The target is the ribosomal processing cysteine protease Prp from Erysipelotrichaceae.

Target sequence: MIYVYLNQKDRQIGSVKITGHADSTTETLDLVCAEVSAVSVGILNAIDTLCEGSCLIQMESGFVSIEVQSNSDTLQIILKTLVIQLETIINTNKKYIKMIRREV

Starting nanobody, numbered sequentially along the chain: QVKLEESGGGLVQAGGSLRLSCAASGRTFRIVITGWFRQTPGKERELVAAIYSLFGSTHYADSVKGRFTISRDNAKSTVYLQMNSLKPEDTAVYYCAALVYPRLREYWGPGTQVTVSS

The predicted pose of the binder on its target:
Amino acid sequence: MIYVYLNQKDRQIGSVKITGHADSTTETLDLVCAEVSAVSVGILNAIDTLCEGSCLIQMESGFVSIEVQSNSDTLQIILKTLVIQLETIINTNKKYIKMIRREV
Amino acid sequence: QVKLEESGGGLVQAGGSLRLSCAASGRTFRIVITGWFRQTPGKERELVAAIYSLFGSTHYADSVKGRFTISRDNAKSTVYLQMNSLKPEDTAVYYCAALVYPRLREYWGPGTQVTVSS
């Protein structure tokens, strides 16, 4: 199971955290893990390229965390794009991935 | 900066096995994908197998599916390629490569020769 933790305030994203257990024998979960990995890597690169230094980023096996340090309109577009991509994956894979939203 | 070093290459009989190791040093926590590539003289490098750092998702070339297994040991910052049921057509220089955050820079090892004899 993959969990996406989204913290927001007034429609501004404060953090996105993605966690899960990766090593599954289920082919569908392996595919969802690959999709989430590709989207996450692309967005990390976009943040670093377009909004360098704006986020505290932590990566470990089964975990990635993006915490906003210096907000901007450009950063919010990138983070909202990440959320939209993850929601697209969730819509056809609700058994394997969930989003948990928290409003301040 | 990331530095990669392959080991485990050599000469083996058809049907045999080898295990390649790719040891990474430097800022290894920034590696997002590690892959094995191979190249024969006169041909372009081809992807053999890859592994994502986040969840350990794997990808294999069709020509090696069921025979080769990519795996990792995060404590050692090492990625392995287990090659079973080797064929003469698997003879190549095998390269380890990593894509590294930020900007997905490519880092390559120097390569290791694998020779499979009939």

All structures and outcomes described here were computed, and none was measured in an assay.

The first variant carried serine in place of Leu54 in the binder's CDR2, and was expected to form a weaker complex than the starting design. The leucine had packed against the target's Ser37, Gly62, Phe63 and Val64, while its backbone made a hydrogen bond with that of Gly62. The serine form had no reliable pose. A small polar side chain probably could not cover this largely nonpolar patch.

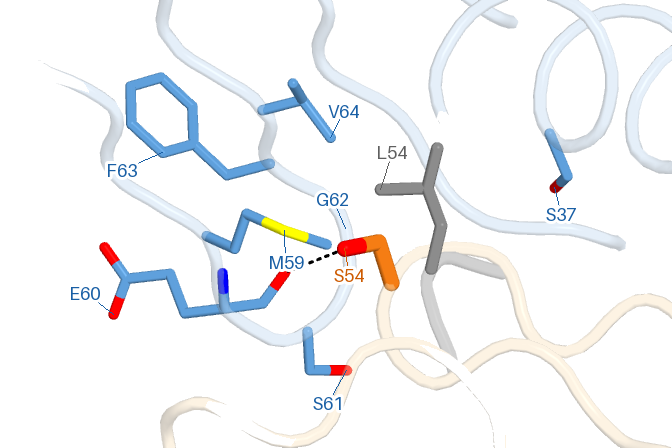
Serine in place of Leu54 near the target's Ser37 and Met59 to Val64, with the old side chain gray, the new one orange and target residues blue. The close-ups each come from a single predicted structure, whose polar contacts are dashed; some don't hold up in repeat predictions, and the text doesn't count them.

With leucine in place of Ser53, also in CDR2, the binder was predicted to perform on a par with the current lead, still the starting design. Either side chain only grazed the target's Ser61. Neighboring CDR2 contacts shifted, with gains and losses, but the position itself seemed to contribute little.

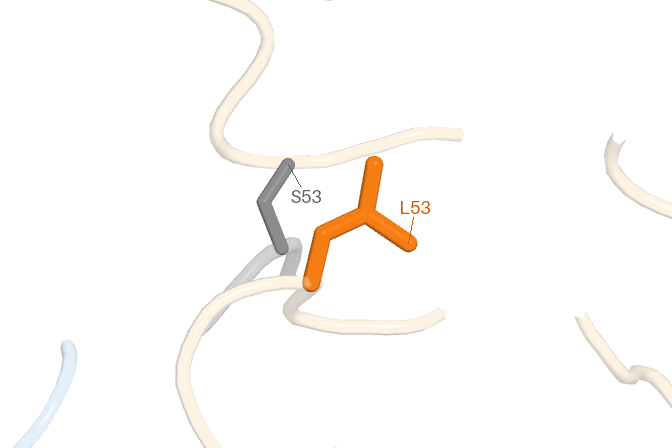
Leucine in place of Ser53, with no target residue near enough to draw.

Putting phenylalanine in place of the binder's Tyr52 made no appreciable difference to computed binding. Both rings rested on Ser37 and Ala38 of a target helix, although the binder's Phe55 lost its contact with target Ala22. The tyrosine hydroxyl appeared dispensable.

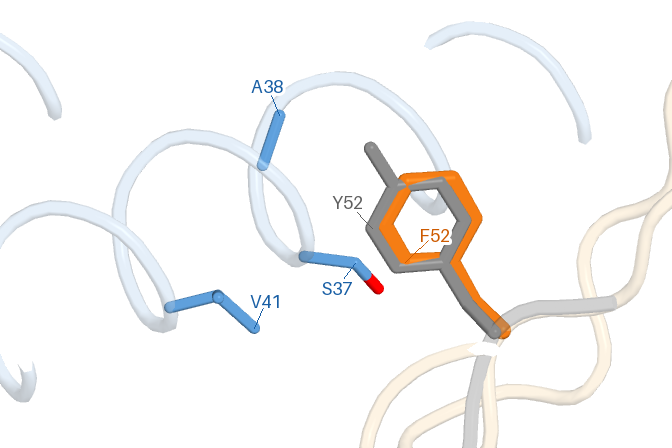
Phenylalanine in place of Tyr52, beside the target's Ser37, Ala38 and Val41.

Once glycine stood in place of Val100 in CDR3, the modelled interaction was much as in the current lead. Neither residue touched the target consistently, so removing the side chain cost no steady contact.

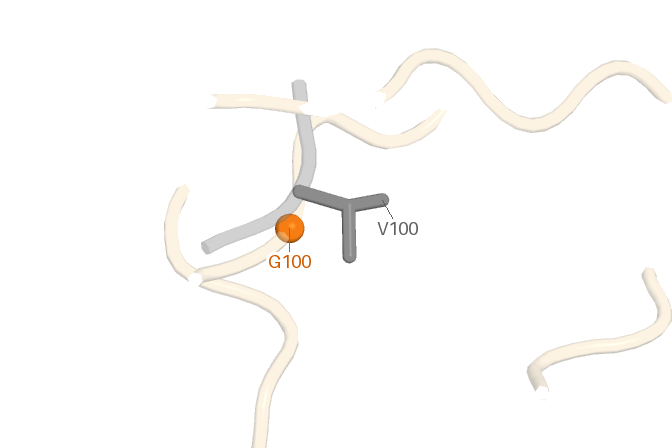
Glycine in place of Val100, with no target residue within drawing range.

The next mutation, arginine in place of Pro102 in CDR3, gave a binder predicted to be about as tight as the current lead. Like the proline, the arginine packed against the target's Asp48. Despite their opposite charges, no salt bridge appeared.

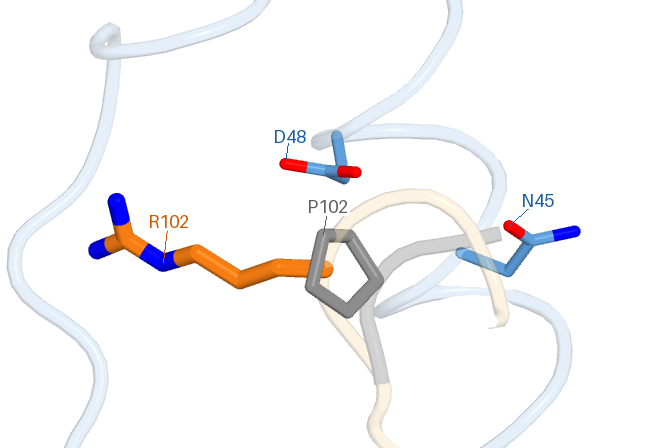
Arginine in place of Pro102, beside the target's Asn45 and Asp48.

Glutamine in place of Phe55 in CDR2 was expected to weaken the complex severely. The ring had lain among the target's Ile2, Gly20, Ala22, Cys33, Val36 and Gly62, and the variant could not be placed with confidence. This site probably needed a hydrophobic occupant, since burying an amide is costly unless it finds hydrogen-bonding partners.

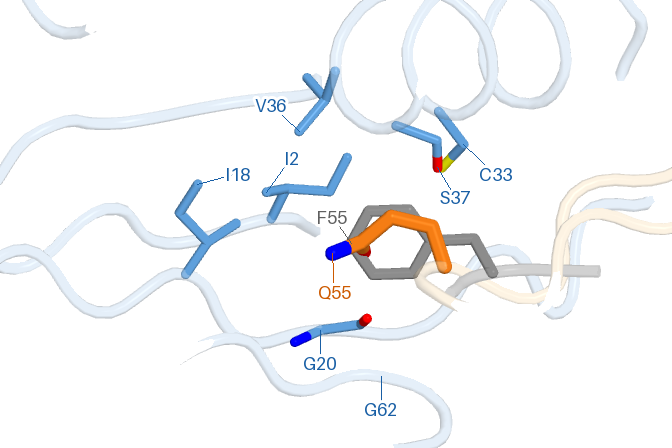
Glutamine in place of Phe55, among the target's Ile2, Ile18, Gly20, Cys33, Val36, Ser37 and Gly62.

The form with aspartate in place of Arg103 in CDR3 performed far worse in the predictions than the current lead. The arginine had only brushed the target's Asn45 and Asp48, yet the variant had no dependable pose. So light a contact hardly explained the loss, but the mutation may have replaced a longer-range attraction to this acidic region with repulsion.

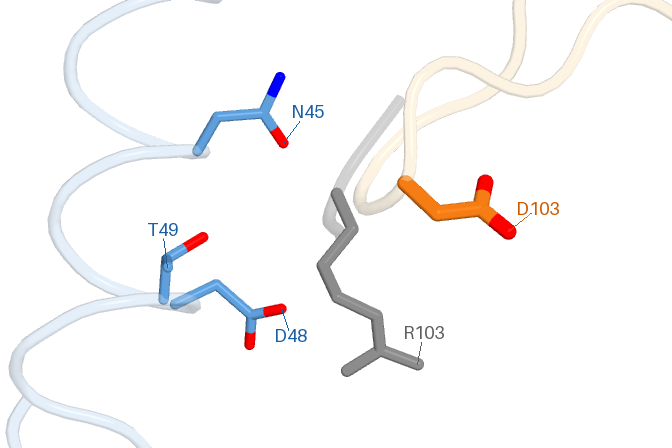
Aspartate in place of Arg103, near the target's Asn45, Asp48 and Thr49.

Introducing glycine in place of Ser57 in CDR2 made predicted binding tighter, and this variant became the current lead. The serine had packed on the target's Ala34 and hydrogen-bonded to its backbone, whereas glycine only skimmed Asp30, Cys33 and Ala34. Some contacts were lost elsewhere, but the binder's Tyr52 now reached Ala34, its Leu54 reached Met59, and its Phe55 backbone bonded to Ser37. Removing the side chain may have let the loop settle better against the helix.

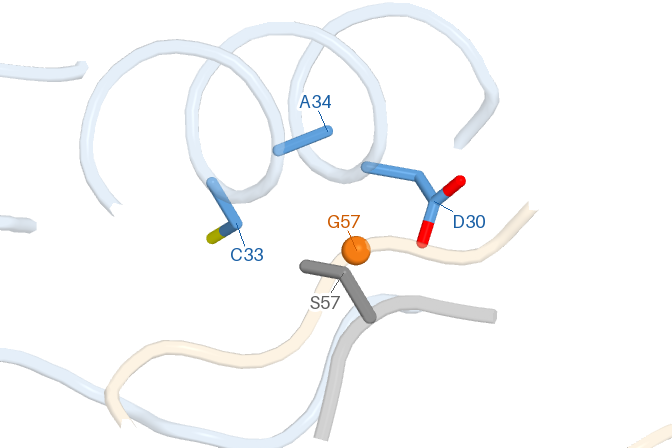
Glycine in place of Ser57, facing the target's Asp30, Cys33 and Ala34.

Once phenylalanine was put in place of the neighboring Gly56, the modelled interaction was badly undermined. The glycine backbone had hydrogen-bonded to the target's Ser37. The new ring packed on target Ala22, but that bond disappeared, as did one from the binder's Thr58 backbone to target Asp30. The added bulk probably disturbed a loop shape that depended on glycine.

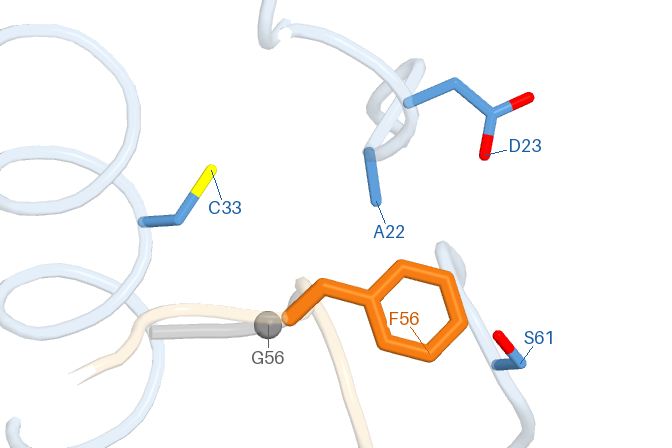
Phenylalanine in place of Gly56, near the target's Ala22, Asp23, Cys33 and Ser61.

The next variant combined arginine in place of Gly57 with asparagine in place of Leu104 in CDR3, and was predicted to be a much looser binder. Gly57 had lain close to the target helix, and Leu104 had packed on the target's Val41 and Asn45. No convincing pose emerged. Crowding at the first position or lost nonpolar contact at the second could have been responsible.

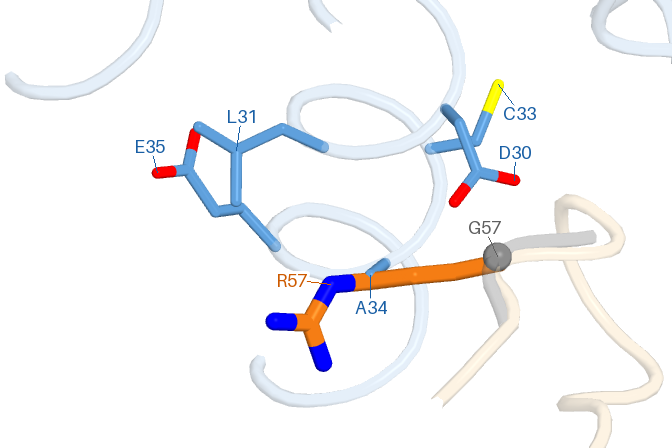
Arginine in place of Gly57, laid onto the earlier design's pose, near the target's Asp30, Leu31, Cys33, Ala34 and Glu35.

Leucine in place of Gly57, as a single mutation, was expected to weaken the complex greatly. Where glycine had just touched the target's Asp30, Cys33 and Ala34, leucine left the binder without a settled pose. Given that even serine had fared worse than glycine, lack of room was the likely cause.

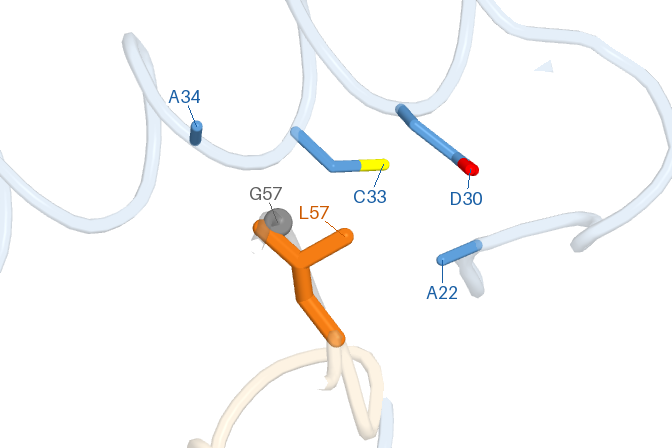
Leucine in place of Gly57, near the target's Ala22, Asp30, Cys33 and Ala34.

The form with tryptophan in place of Tyr52 and leucine in place of Phe55 was predicted to outperform the current lead, and took over with Gly57 retained. The larger ring kept tyrosine's contacts with the target's Ala34, Ser37 and Ala38 and extended to Val41. Leu55 held on to the target's Ile18, Gly62, Phe63 and Val64, but gave up Thr19, Val36 and the backbone bond to Ser37. Wider coverage of the helix and a site still filled by a nonpolar group could explain the gain, though neither mutation was tested alone.

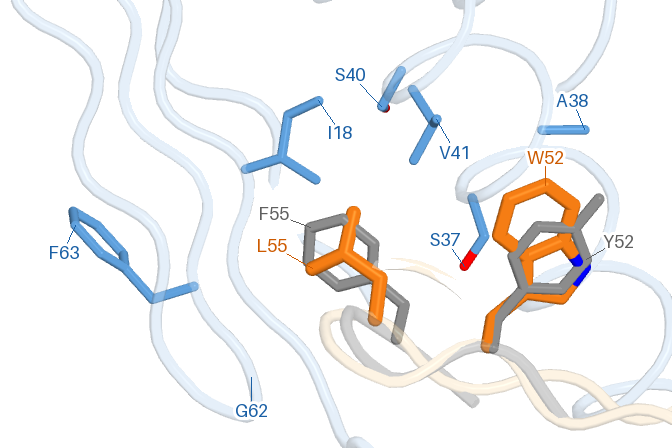
Tryptophan in place of Tyr52 and leucine in place of Phe55, with the target's Ile18, Ser37, Ala38, Ser40, Val41, Gly62 and Phe63.

Placing isoleucine in place of Leu99 in CDR3 left computed binding essentially unchanged. Neither isomer made a lasting contact with the target. The binder's Leu104 lost touch with target Val41 at no evident cost, and the current lead was kept.

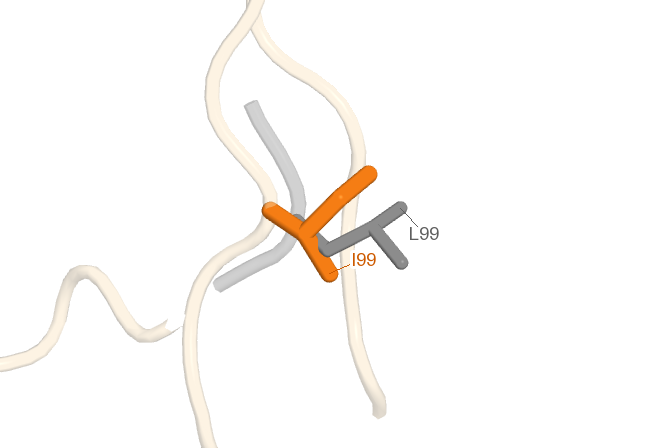
Isoleucine in place of Leu99, with no target residue close enough to show.

With tyrosine in place of Ile51 and lysine in place of Leu55, both in CDR2, the predicted interaction was greatly weakened. Ile51 had made no regular target contact, while Leu55 had packed on the target's Ile18, Gly62, Phe63 and Val64. The variant's pose was uncertain. A charge in that nonpolar site was a plausible cause, in keeping with the glutamine result, but the tyrosine might also have distorted the binder.

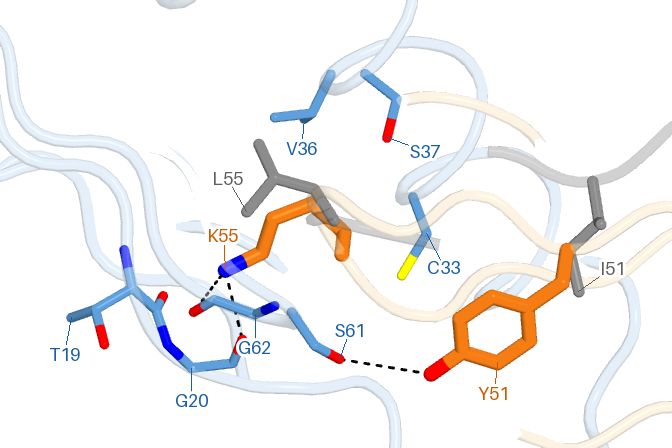
Tyrosine in place of Ile51 and lysine in place of Leu55, near the target's Thr19, Gly20, Cys33, Val36, Ser37, Ser61 and Gly62.

Phenylalanine in place of the binder's Leu54 gave a tighter predicted binder, which became the current lead. The ring kept leucine's packing on the target's Met59 and Glu60, and the backbone hydrogen bond with Gly62 survived. Its contact with Val64 was lost, as was that of the binder's Leu55 with Gly62, so new contacts did not explain the gain. A broad, flat side chain may simply have covered this strand better, consistent with serine's poor showing.

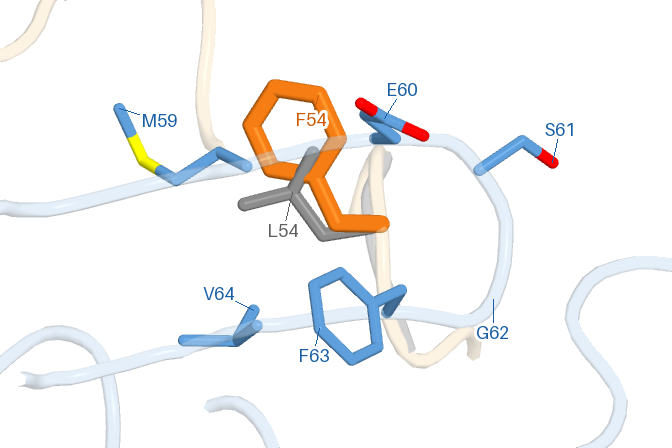
Phenylalanine in place of Leu54, alongside the target's Met59 to Val64.

Leucine in place of Gly56 together with arginine in place of Gly57 was expected to weaken the complex sharply. The glycines had supplied a backbone bond to the target's Ser37 and a close approach to Asp30, Cys33 and Ala34. The variant found no reliable pose. The two effects could not be separated, but bulk at either position had already been unfavorable on its own.

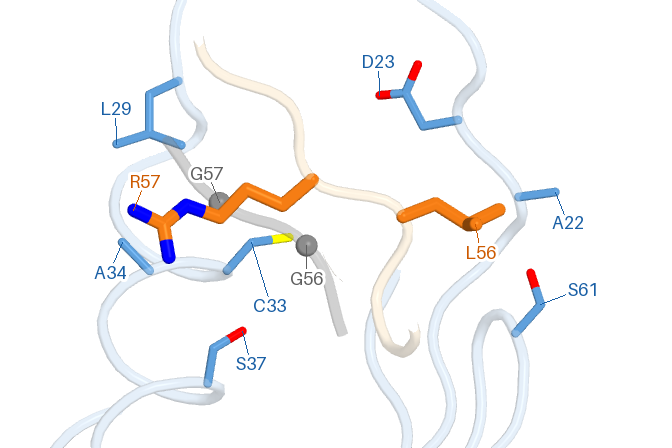
Leucine in place of Gly56 and arginine in place of Gly57, near the target's Ala22, Asp23, Leu29, Cys33, Ala34, Ser37 and Ser61.

The form with glycine in place of Arg103 fell far below the current lead in the predictions. In that lead, the arginine formed a salt bridge with the target's Glu52. Glycine made no steady contact, and packing shifted as far away as CDR2, where Leu55 left the target's Ile18 and Phe63. Removing the positive charge, like reversing it, proved costly, suggesting that arginine helped to anchor CDR3.

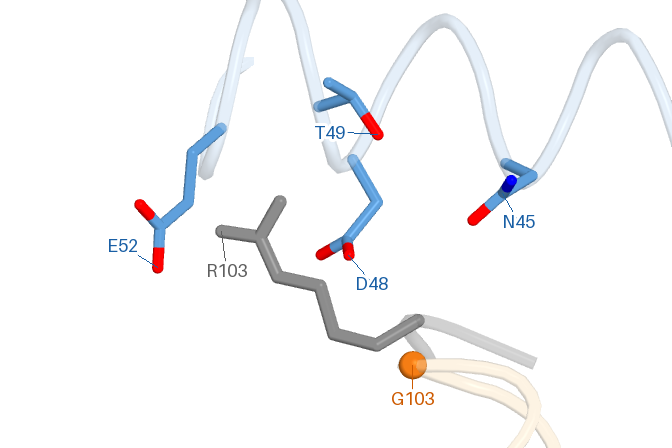
Glycine in place of Arg103, near the target's Asn45, Asp48, Thr49 and Glu52.

Introducing tyrosine in place of Leu55 and asparagine in place of Tyr101 in CDR3 made predicted binding much weaker. Leu55 had packed on the target's Ile18, Ser37, Phe63 and Val64, and Tyr101 on its Leu44, Asp48 and Met59. No trustworthy pose resulted. One mutation brought a hydroxyl to a nonpolar site and the other removed a broad packing surface, and either could have done the damage.

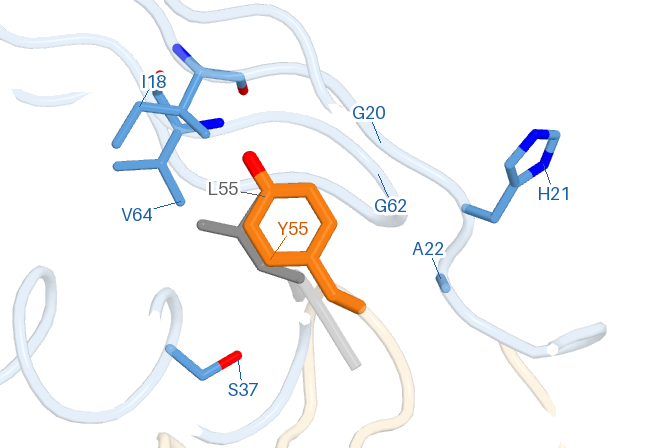
Tyrosine in place of Leu55, laid onto the earlier design's pose, among the target's Ile18, Gly20, His21, Ala22, Ser37, Gly62 and Val64.

Once arginine stood in place of the binder's Tyr101, the modelled interaction was severely weakened. The arginine still packed on the target's Leu44, exchanged Met59 for Ile57 and formed a salt bridge with Asp48. In CDR2, Phe54 shifted and Leu55 lost the target's Ile18 and Phe63. The new ion pair apparently could not make up for an aromatic ring on this mostly hydrophobic patch.

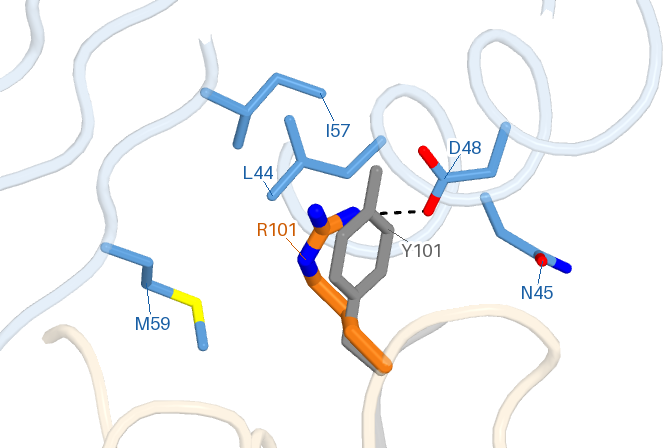
Arginine in place of Tyr101, near the target's Leu44, Asn45, Asp48, Ile57 and Met59.

The best design overall carried four CDR2 mutations, giving Trp52, Phe54, Leu55 and Gly57. It was predicted to bind far better than the starting nanobody, with a confidently modelled interface.

Final sequence: QVKLEESGGGLVQAGGSLRLSCAASGRTFRIVITGWFRQTPGKERELVAAIWSFLGGTHYADSVKGRFTISRDNAKSTVYLQMNSLKPEDTAVYYCAALVYPRLREYWGPGTQVTVSS

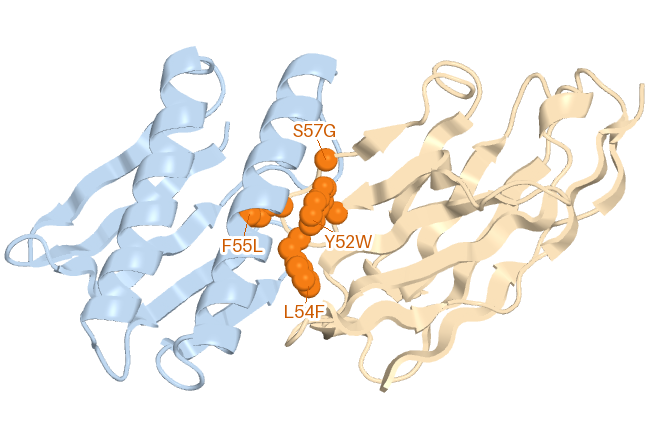
The whole final complex, with the target pale blue, the binder pale orange and the side chains that differ from the start as orange spheres.

Against this target, the predictions favored hydrophobic packing by CDR2 across a helix and the adjacent strands. Binder position 52 suited an aromatic ring over the target's Ala34 to Val41, and position 54 did best with phenylalanine on Met59 and Glu60, its backbone bonded to Gly62. Position 55 called for a nonpolar side chain, leucine or phenylalanine, near the target's Ile18, Phe63 and Val64. Glycine was preferred at binder positions 56 and 57, in a loop whose Gly56 and Thr58 hydrogen-bonded to the target's Ser37 and Asp30.

In CDR3, the predictions favored tyrosine at 101 over the target's Leu44 and Met59, and arginine at 103 for its Glu52. The binder's Val32 and Leu104 added packing on target Val41, and its framework Asn74 bonded to target Ser61, though none was tested alone. Binder positions 53, 99, 100 and 102 tolerated the mutations tried without benefit. The changes to avoid, by these predictions, were polar side chains at 54 or 55, bulk at 56 or 57, trading the ring at 101 for a charge, and losing the positive charge at 103.